# Reshaping a nanobody against a competence protein

The target is a competence protein from a Crocinitomicaceae bacterium: MEKIISEIAQILKDKHLTVSTAESFTSGAVASALTSIPGASEYFKGGIIAYSEEIKCDLLGVSSKTIDEKGAVHVSTAIEMAQCASKLMSSDFALATTGLAGPGGGTPEIPVGTVHLAIFGPGYINSYTKIIKGSREEVVEKATVLLITRFKNILSNWIE

The starting nanobody, numbered sequentially along its chain: EVQLQASGGGLVQAGGSLRLSCAASGSDDYVDIMAWYRQSPGKERELVAKSIDNLTKYADSVKGRFTISNDAAKNTVDLQMNSLKPEDTAVYYCNARVISIKKGRITLYKVWGQGTQVTVSS

Modelled complex:
Amino acid sequence: MEKIISEIAQILKDKHLTVSTAESFTSGAVASALTSIPGASEYFKGGIIAYSEEIKCDLLGVSSKTIDEKGAVHVSTAIEMAQCASKLMSSDFALATTGLAGPGGGTPEIPVGTVHLAIFGPGYINSYTKIIKGSREEVVEKATVLLITRFKNILSNWIE
Amino acid sequence: EVQLQASGGGLVQAGGSLRLSCAASGSDDYVDIMAWYRQSPGKERELVAKSIDNLTKYADSVKGRFTISNDAAKNTVDLQMNSLKPEDTAVYYCNARVISIKKGRITLYKVWGQGTQVTVSS
């Protein structure tokens, strides 16, 4: 993980780009990883832990229509969370997480371990979905690693 | 560990088309980037195309003629090769960048499929 974060930080510093976060079930783990090395204030703008639907809508700015129609655990919600974080923090990139870490709360349509991970930035907006097996802690850890590694790969291979 | 199986090569006349396919299997590890490379005799292996989500990147020599596409549900990546030229003759290799997360251990690794020969005759 430290090597991945150092690579992200170097790219962001070299290009004078910034990143923010909007996190639900990961509870700040993405922000903690991004800031785990010295000098993170050069590229990290801030993050919001938007744990409830109310905070997603009222503070972060996710559309209440999206929450009402799609719910908090959805691709569209993750994408809006990332867009909203970028706007609020005035950052070039934003990373967002929403999902069900468990152990309860799942349905056949949205089983426990369902995560939506989103990245917003210049020339890029997407979300991807995984159903992650494991304990609540393992779901959080794996989601964090997957999102940060995706971000590093986007920065290294597509952003100039 | 993830394994890649490539198929679809063969002999074709200049101006023809081929479709290569690559499937990932054999592990619960997470495939991140999938790509196609090629290698002609006496030359280094070169990137042809790569894909992550809806992002694609192509070598200049194949832009407009080749199309990479992926199917996350099937864990496959395809390369549609149109308007083939003798210069496209090579062994084509699929490649994946993979993330393994087990018992708090994070491992990043690359896997290669077996090559598939593409031969374009004039």

Every structure and outcome here is a computed prediction, with no affinity measured.

## L108K

The binder's Leu108, in CDR3, rests against the target's Ile4. Does L108K strengthen or weaken the predicted complex? It weakens it greatly, leaving no reliable binding pose. A charged lysine is probably a poor partner for this hydrophobic spot on a target helix.

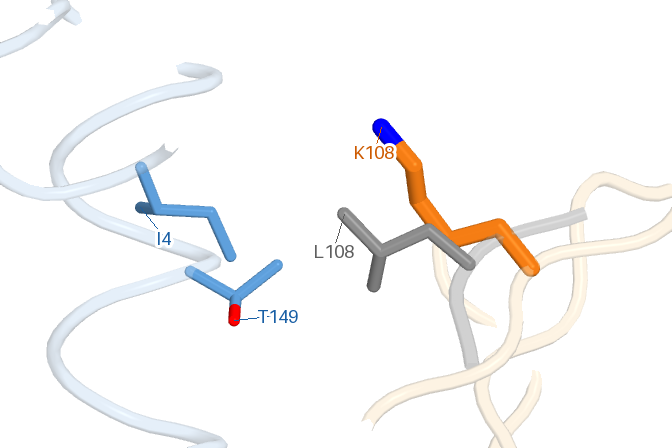
L108K near target Ile4 and Thr149, with the old side chain gray, the new one orange and target residues blue. The close-ups each come from a single predicted structure, whose polar contacts are dashed; the text counts only contacts that most of the models share.

## L55E

In CDR2, Leu55 packs against the target's Tyr124 and Trp158. Is the L55E variant predicted to bind more weakly or more strongly than the working design? Much more weakly, most likely, and its modelled placement becomes uncertain. Glutamate presumably pays a steep price for shedding water beside these aromatic rings.

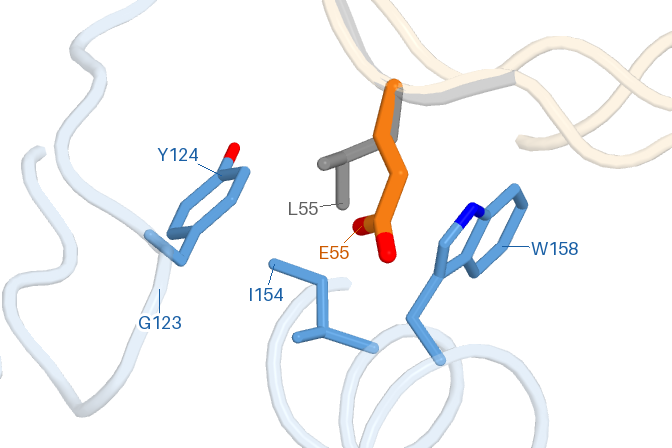
L55E, overlaid on the earlier pose, with target Tyr124, Ile154 and Trp158.

## Y30M and D53S

Tyr30 of CDR1 lies against the target's Lys130 and Leu146. Asp53 of CDR2 hydrogen-bonds to target Tyr124, touches Asn126 and forms a salt bridge with Arg150. How do Y30M and D53S change predicted affinity? They probably lower it sharply, as no convincing complex emerges. Both side chains shrink, but this step cannot divide the blame.

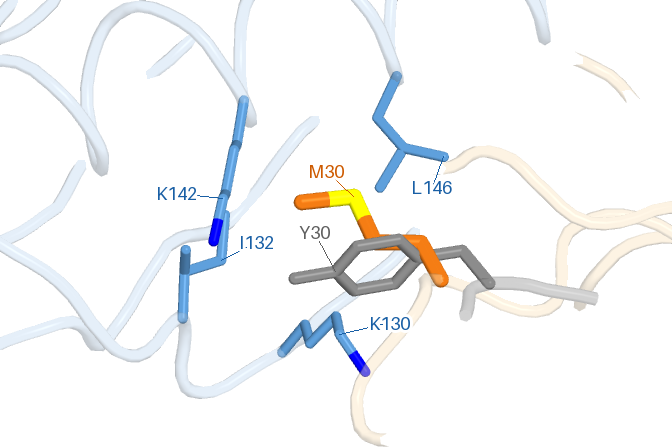
Y30M with target Lys130, Ile132, Lys142 and Leu146.

## D53N

Here only Asp53 changes, the binder residue that meets Tyr124, Asn126 and Arg150. Does D53N strengthen or weaken the modelled complex? It strengthens it, and joins the working design.

Asn53 trades the old contacts, salt bridge included, for a hydrogen bond to the backbone of target Ser127. The binder's Ile52 backbone now bonds to target Asn126, and its Asn54 to the backbone of target Ile125. A neutral side chain may let CDR2 settle more comfortably along this strand.

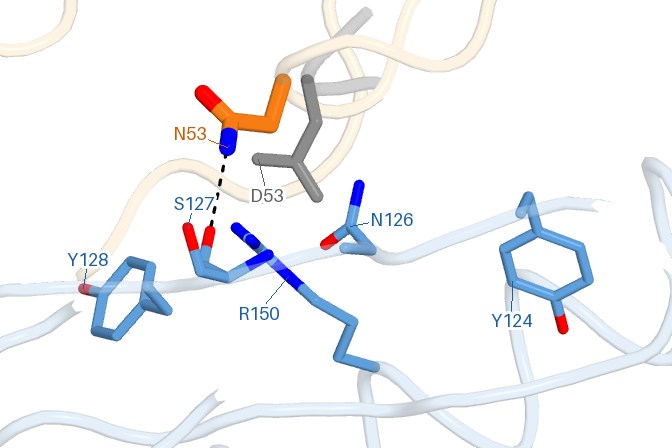
D53N with target Tyr124, Asn126, Ser127 and Arg150.

## N54H

Next door, the binder's Asn54 hydrogen-bonds to target Asn126 and the Ile125 backbone. Is the N54H variant expected to bind more weakly or more strongly? More weakly, by prediction. Histidine loses these bonds and only grazes Asn126, perhaps because its ring cannot match the geometry of the smaller amide.

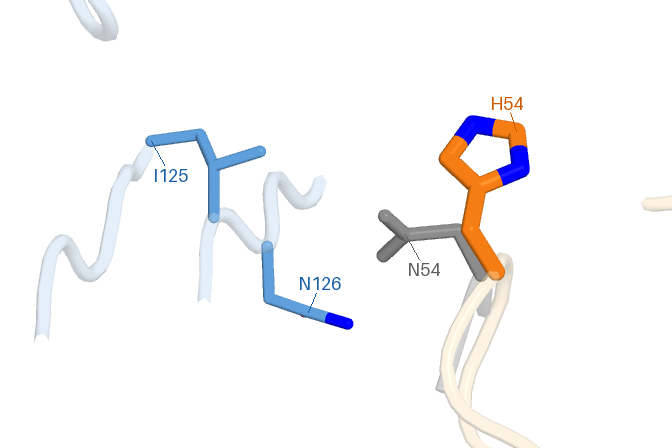
N54H with target Ile125 and Asn126.

## L55F and I106L

Binder Leu55 now sits among the target's Tyr124, Ile154 and Trp158, while Ile106 of CDR3 contacts Met1 and Val145. How do L55F and I106L affect computed affinity? They are predicted to lower it greatly, with no dependable pose. Both are hydrophobic, so shape may be the problem, though either replacement could be responsible.

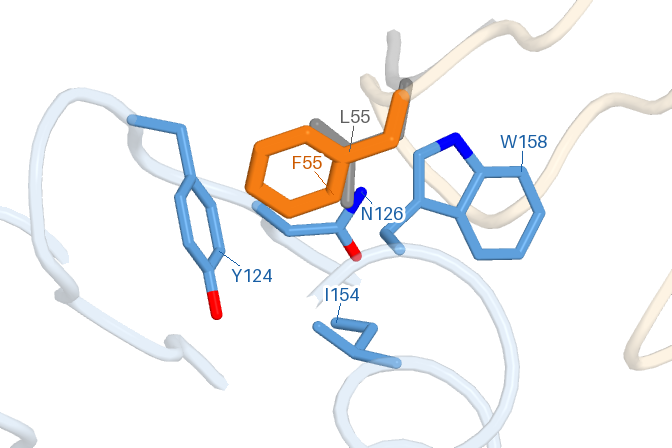
L55F, overlaid on the earlier pose, with target Tyr124, Ile154 and Trp158.

## Y30Q and S51L

The binder's Tyr30 leans on target Lys130 and Leu146, and Ser51 of CDR2 just brushes Trp158. Do Y30Q and S51L strengthen or weaken the computed complex? They weaken it severely, leaving the binder's position unresolved. Losing the ring could cost packing, and leucine could crowd CDR2; the effects cannot be separated.

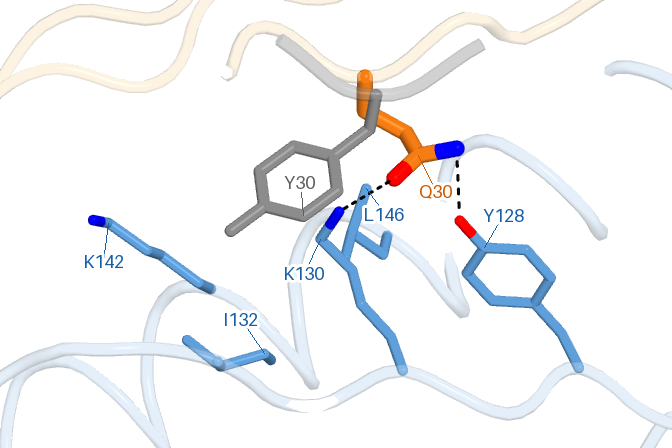
Y30Q with target Tyr128, Lys130 and Leu146.

## T56I and V98A

Thr56 of CDR2 hydrogen-bonds through its backbone to target Trp158, while Val98 of CDR3 has no lasting target contact. Is a variant with T56I and V98A predicted to bind more weakly or more strongly? Probably neither, and the working design stays unchanged.

Ile56 only skims Trp158, Ala98 makes no steady contact, and binder Ile99 loses its packing against target Leu146. These contacts seem dispensable here, unless the replacements offset each other.

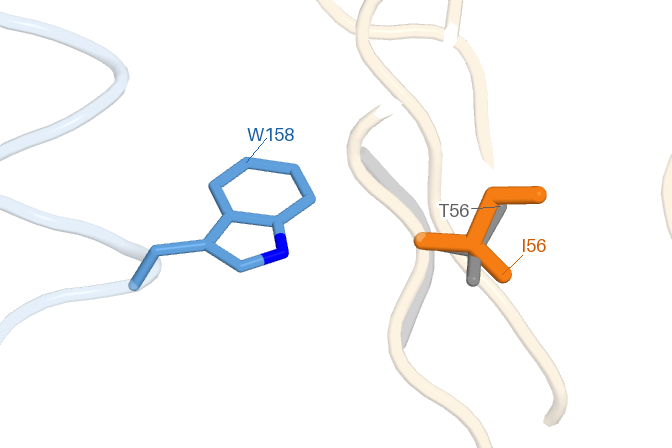
T56I with target Trp158.

## Y30R and G104D

This step pairs binder Tyr30, on the target's Lys130 and Leu146, with Gly104 of CDR3, which lightly touches Glu141. How do Y30R and G104D change modelled affinity? They probably lower it a great deal, and no trustworthy pose remains. Each puts a charge near a like one, arginine by Lys130 and aspartate by Glu141, so either could be repelled.

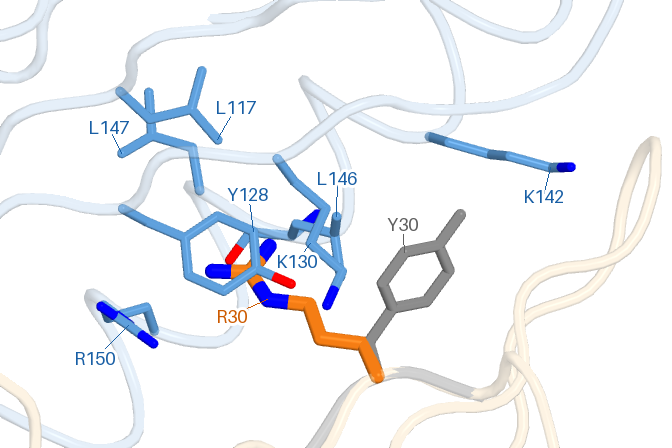
Y30R, overlaid on the earlier pose, with target Lys130, Lys142, Leu146 and Arg150.

## Y30M

This time the binder's Tyr30, packed against Lys130 and Leu146, is replaced alone. Does Y30M strengthen or weaken the predicted complex? It weakens it drastically, with no settled pose.

This replacement could therefore account for the earlier result with D53S. Every variant lacking Tyr30 has fared badly, suggesting that its broad, rigid ring covers this strand and helix in a way flexible chains cannot.

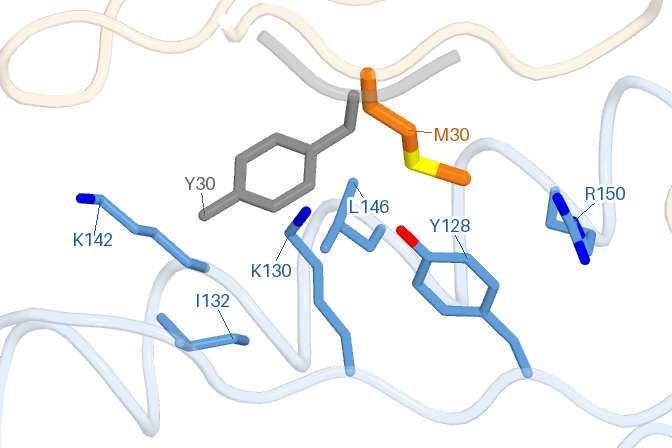
Y30M with target Tyr128, Lys130, Leu146 and Arg150.

## R97E and K102R

In CDR3, Arg97 sits close to the target's similarly charged Lys152, and Lys102 makes no persistent contact. Is a variant with R97E and K102R expected to bind more weakly or more strongly? More strongly, the prediction says, and both enter the working design.

Glu97 merely brushes target Asn153, and Arg102 has no steady partner. Binder Leu108 gains packing on target Thr149, while Ile52 loses it on Ile154. Relief of charge repulsion is a plausible explanation, but neither replacement is tested alone.

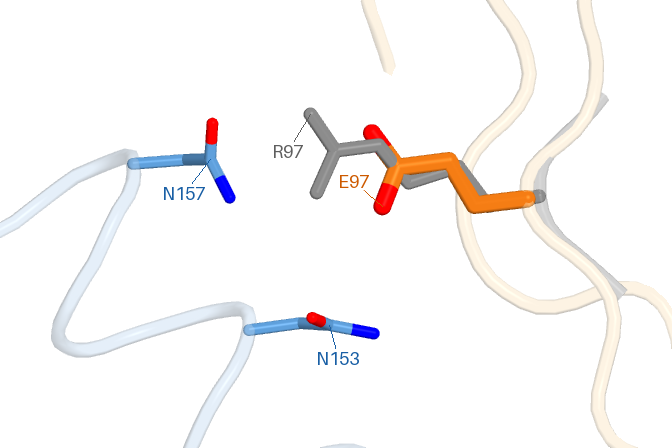
R97E with target Asn153 and Asn157.

## L55F and G104L

Binder Leu55 nestles against the target's Tyr124, Ile154 and Trp158, and Gly104 grazes Glu141. How do L55F and G104L change computed affinity? The prediction is a large drop.

Phe55 and Leu104 keep the same partners, and binder Leu108 slips off target Thr149, which hardly explains so large a loss. Phenylalanine may be too bulky, or the loop may need glycine's flexibility.

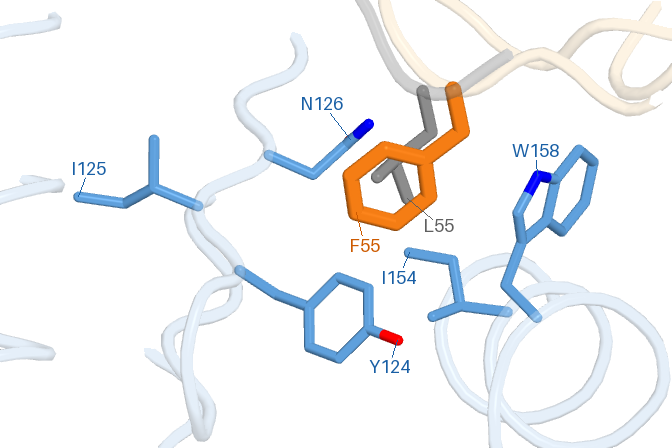
L55F with target Tyr124, Ile154 and Trp158.

## S51L and I101S

The binder's Ser51 lightly touches target Trp158, while Ile101 of CDR3 packs against Lys142, Val145 and Leu146. Do S51L and I101S strengthen or weaken the modelled complex? They weaken it heavily, yielding no credible pose. Small, polar serine would leave this helical patch uncovered, but S51L appears in another poor variant and remains a suspect too.

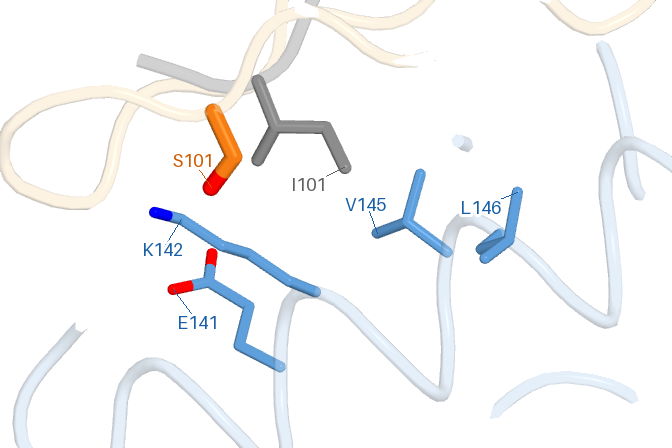
I101S with target Lys142, Val145 and Leu146.

## I106V

The binder's Ile106 touches target Met1 and Val145. Is the I106V variant predicted to bind more weakly or more strongly? Probably about equally, so isoleucine stays.

The shorter valine keeps Val145 but loses Met1, and the salt bridge from binder Lys57 to target Glu160 also disappears. Contacts with the target's chain ends may contribute little.

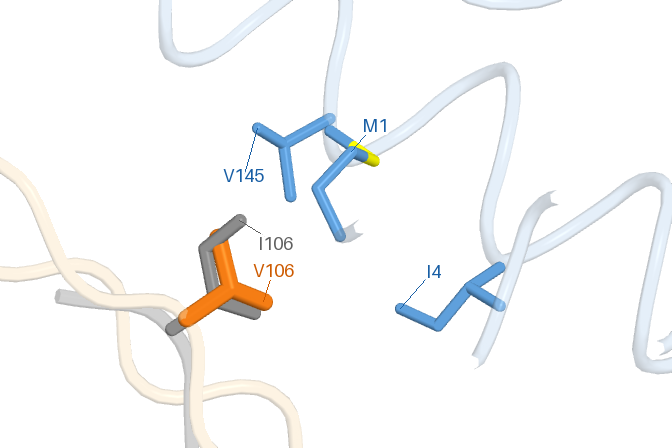
I106V with target Met1, Ile4 and Val145.

## N53H

Binder Asn53 hydrogen-bonds to the backbone of target Ser127. How does N53H change predicted affinity? It probably leaves it unchanged, and asparagine is kept.

His53 makes only glancing contact with Asn126, Ser127 and Arg150, while binder Ile52 regains packing on target Ile154. As histidine is also mostly neutral, shedding aspartate's charge may matter more than any particular hydrogen bond.

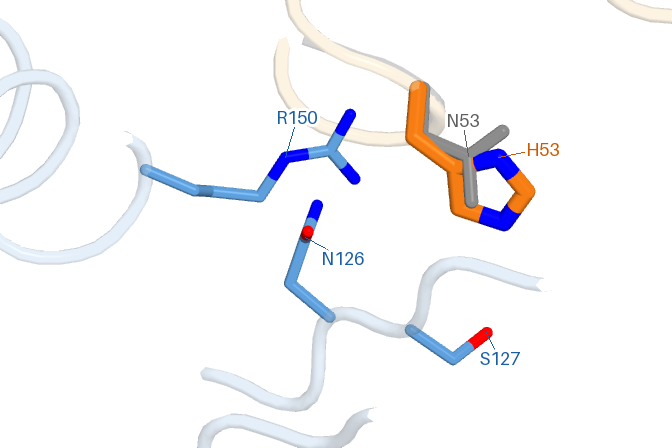
N53H with target Asn126, Ser127 and Arg150.

## What this target wants from a binder

The best design carries D53N, R97E and K102R. It is predicted to bind far better than the starting nanobody, with a confidently modelled interface.

Its sequence is: EVQLQASGGGLVQAGGSLRLSCAASGSDDYVDIMAWYRQSPGKERELVAKSINNLTKYADSVKGRFTISNDAAKNTVDLQMNSLKPEDTAVYYCNAEVISIRKGRITLYKVWGQGTQVTVSS

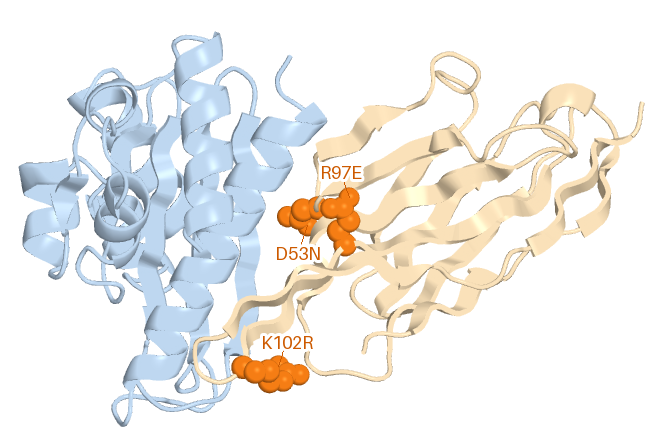
The final complex, with the target pale blue, the binder pale orange and the changed side chains as orange spheres.

The predictions favor well-fitted packing at three sites. The binder's aromatic Tyr30 covers target Lys130 and Leu146, and its Leu55 fits among Tyr124, Ile154 and Trp158. In CDR3, the aliphatic Ile99, Ile101, Ile106 and Leu108 cover the helical surface around target Val145, Leu146, Thr149 and Ile4. Single replacements support the importance of positions 30, 55 and 108, while 106 tolerates valine.

Along the target strand from Ile125 to Ser127, the predictions favor a neutral, polar residue at binder position 53 and asparagine over histidine at 54. The binder's Asp32 pairs with target Arg150 and its Lys50 bonds to Asn157, though neither is tested. Glu97 and Arg102 are favored as a pair, possibly because position 97 no longer repels target Lys152.

The computed results argue against charges at binder positions 55 and 108, and against giving up the ring at 30. Larger residues at 51, 55 and 104, and serine at 101, also look risky, although that evidence comes only from paired replacements.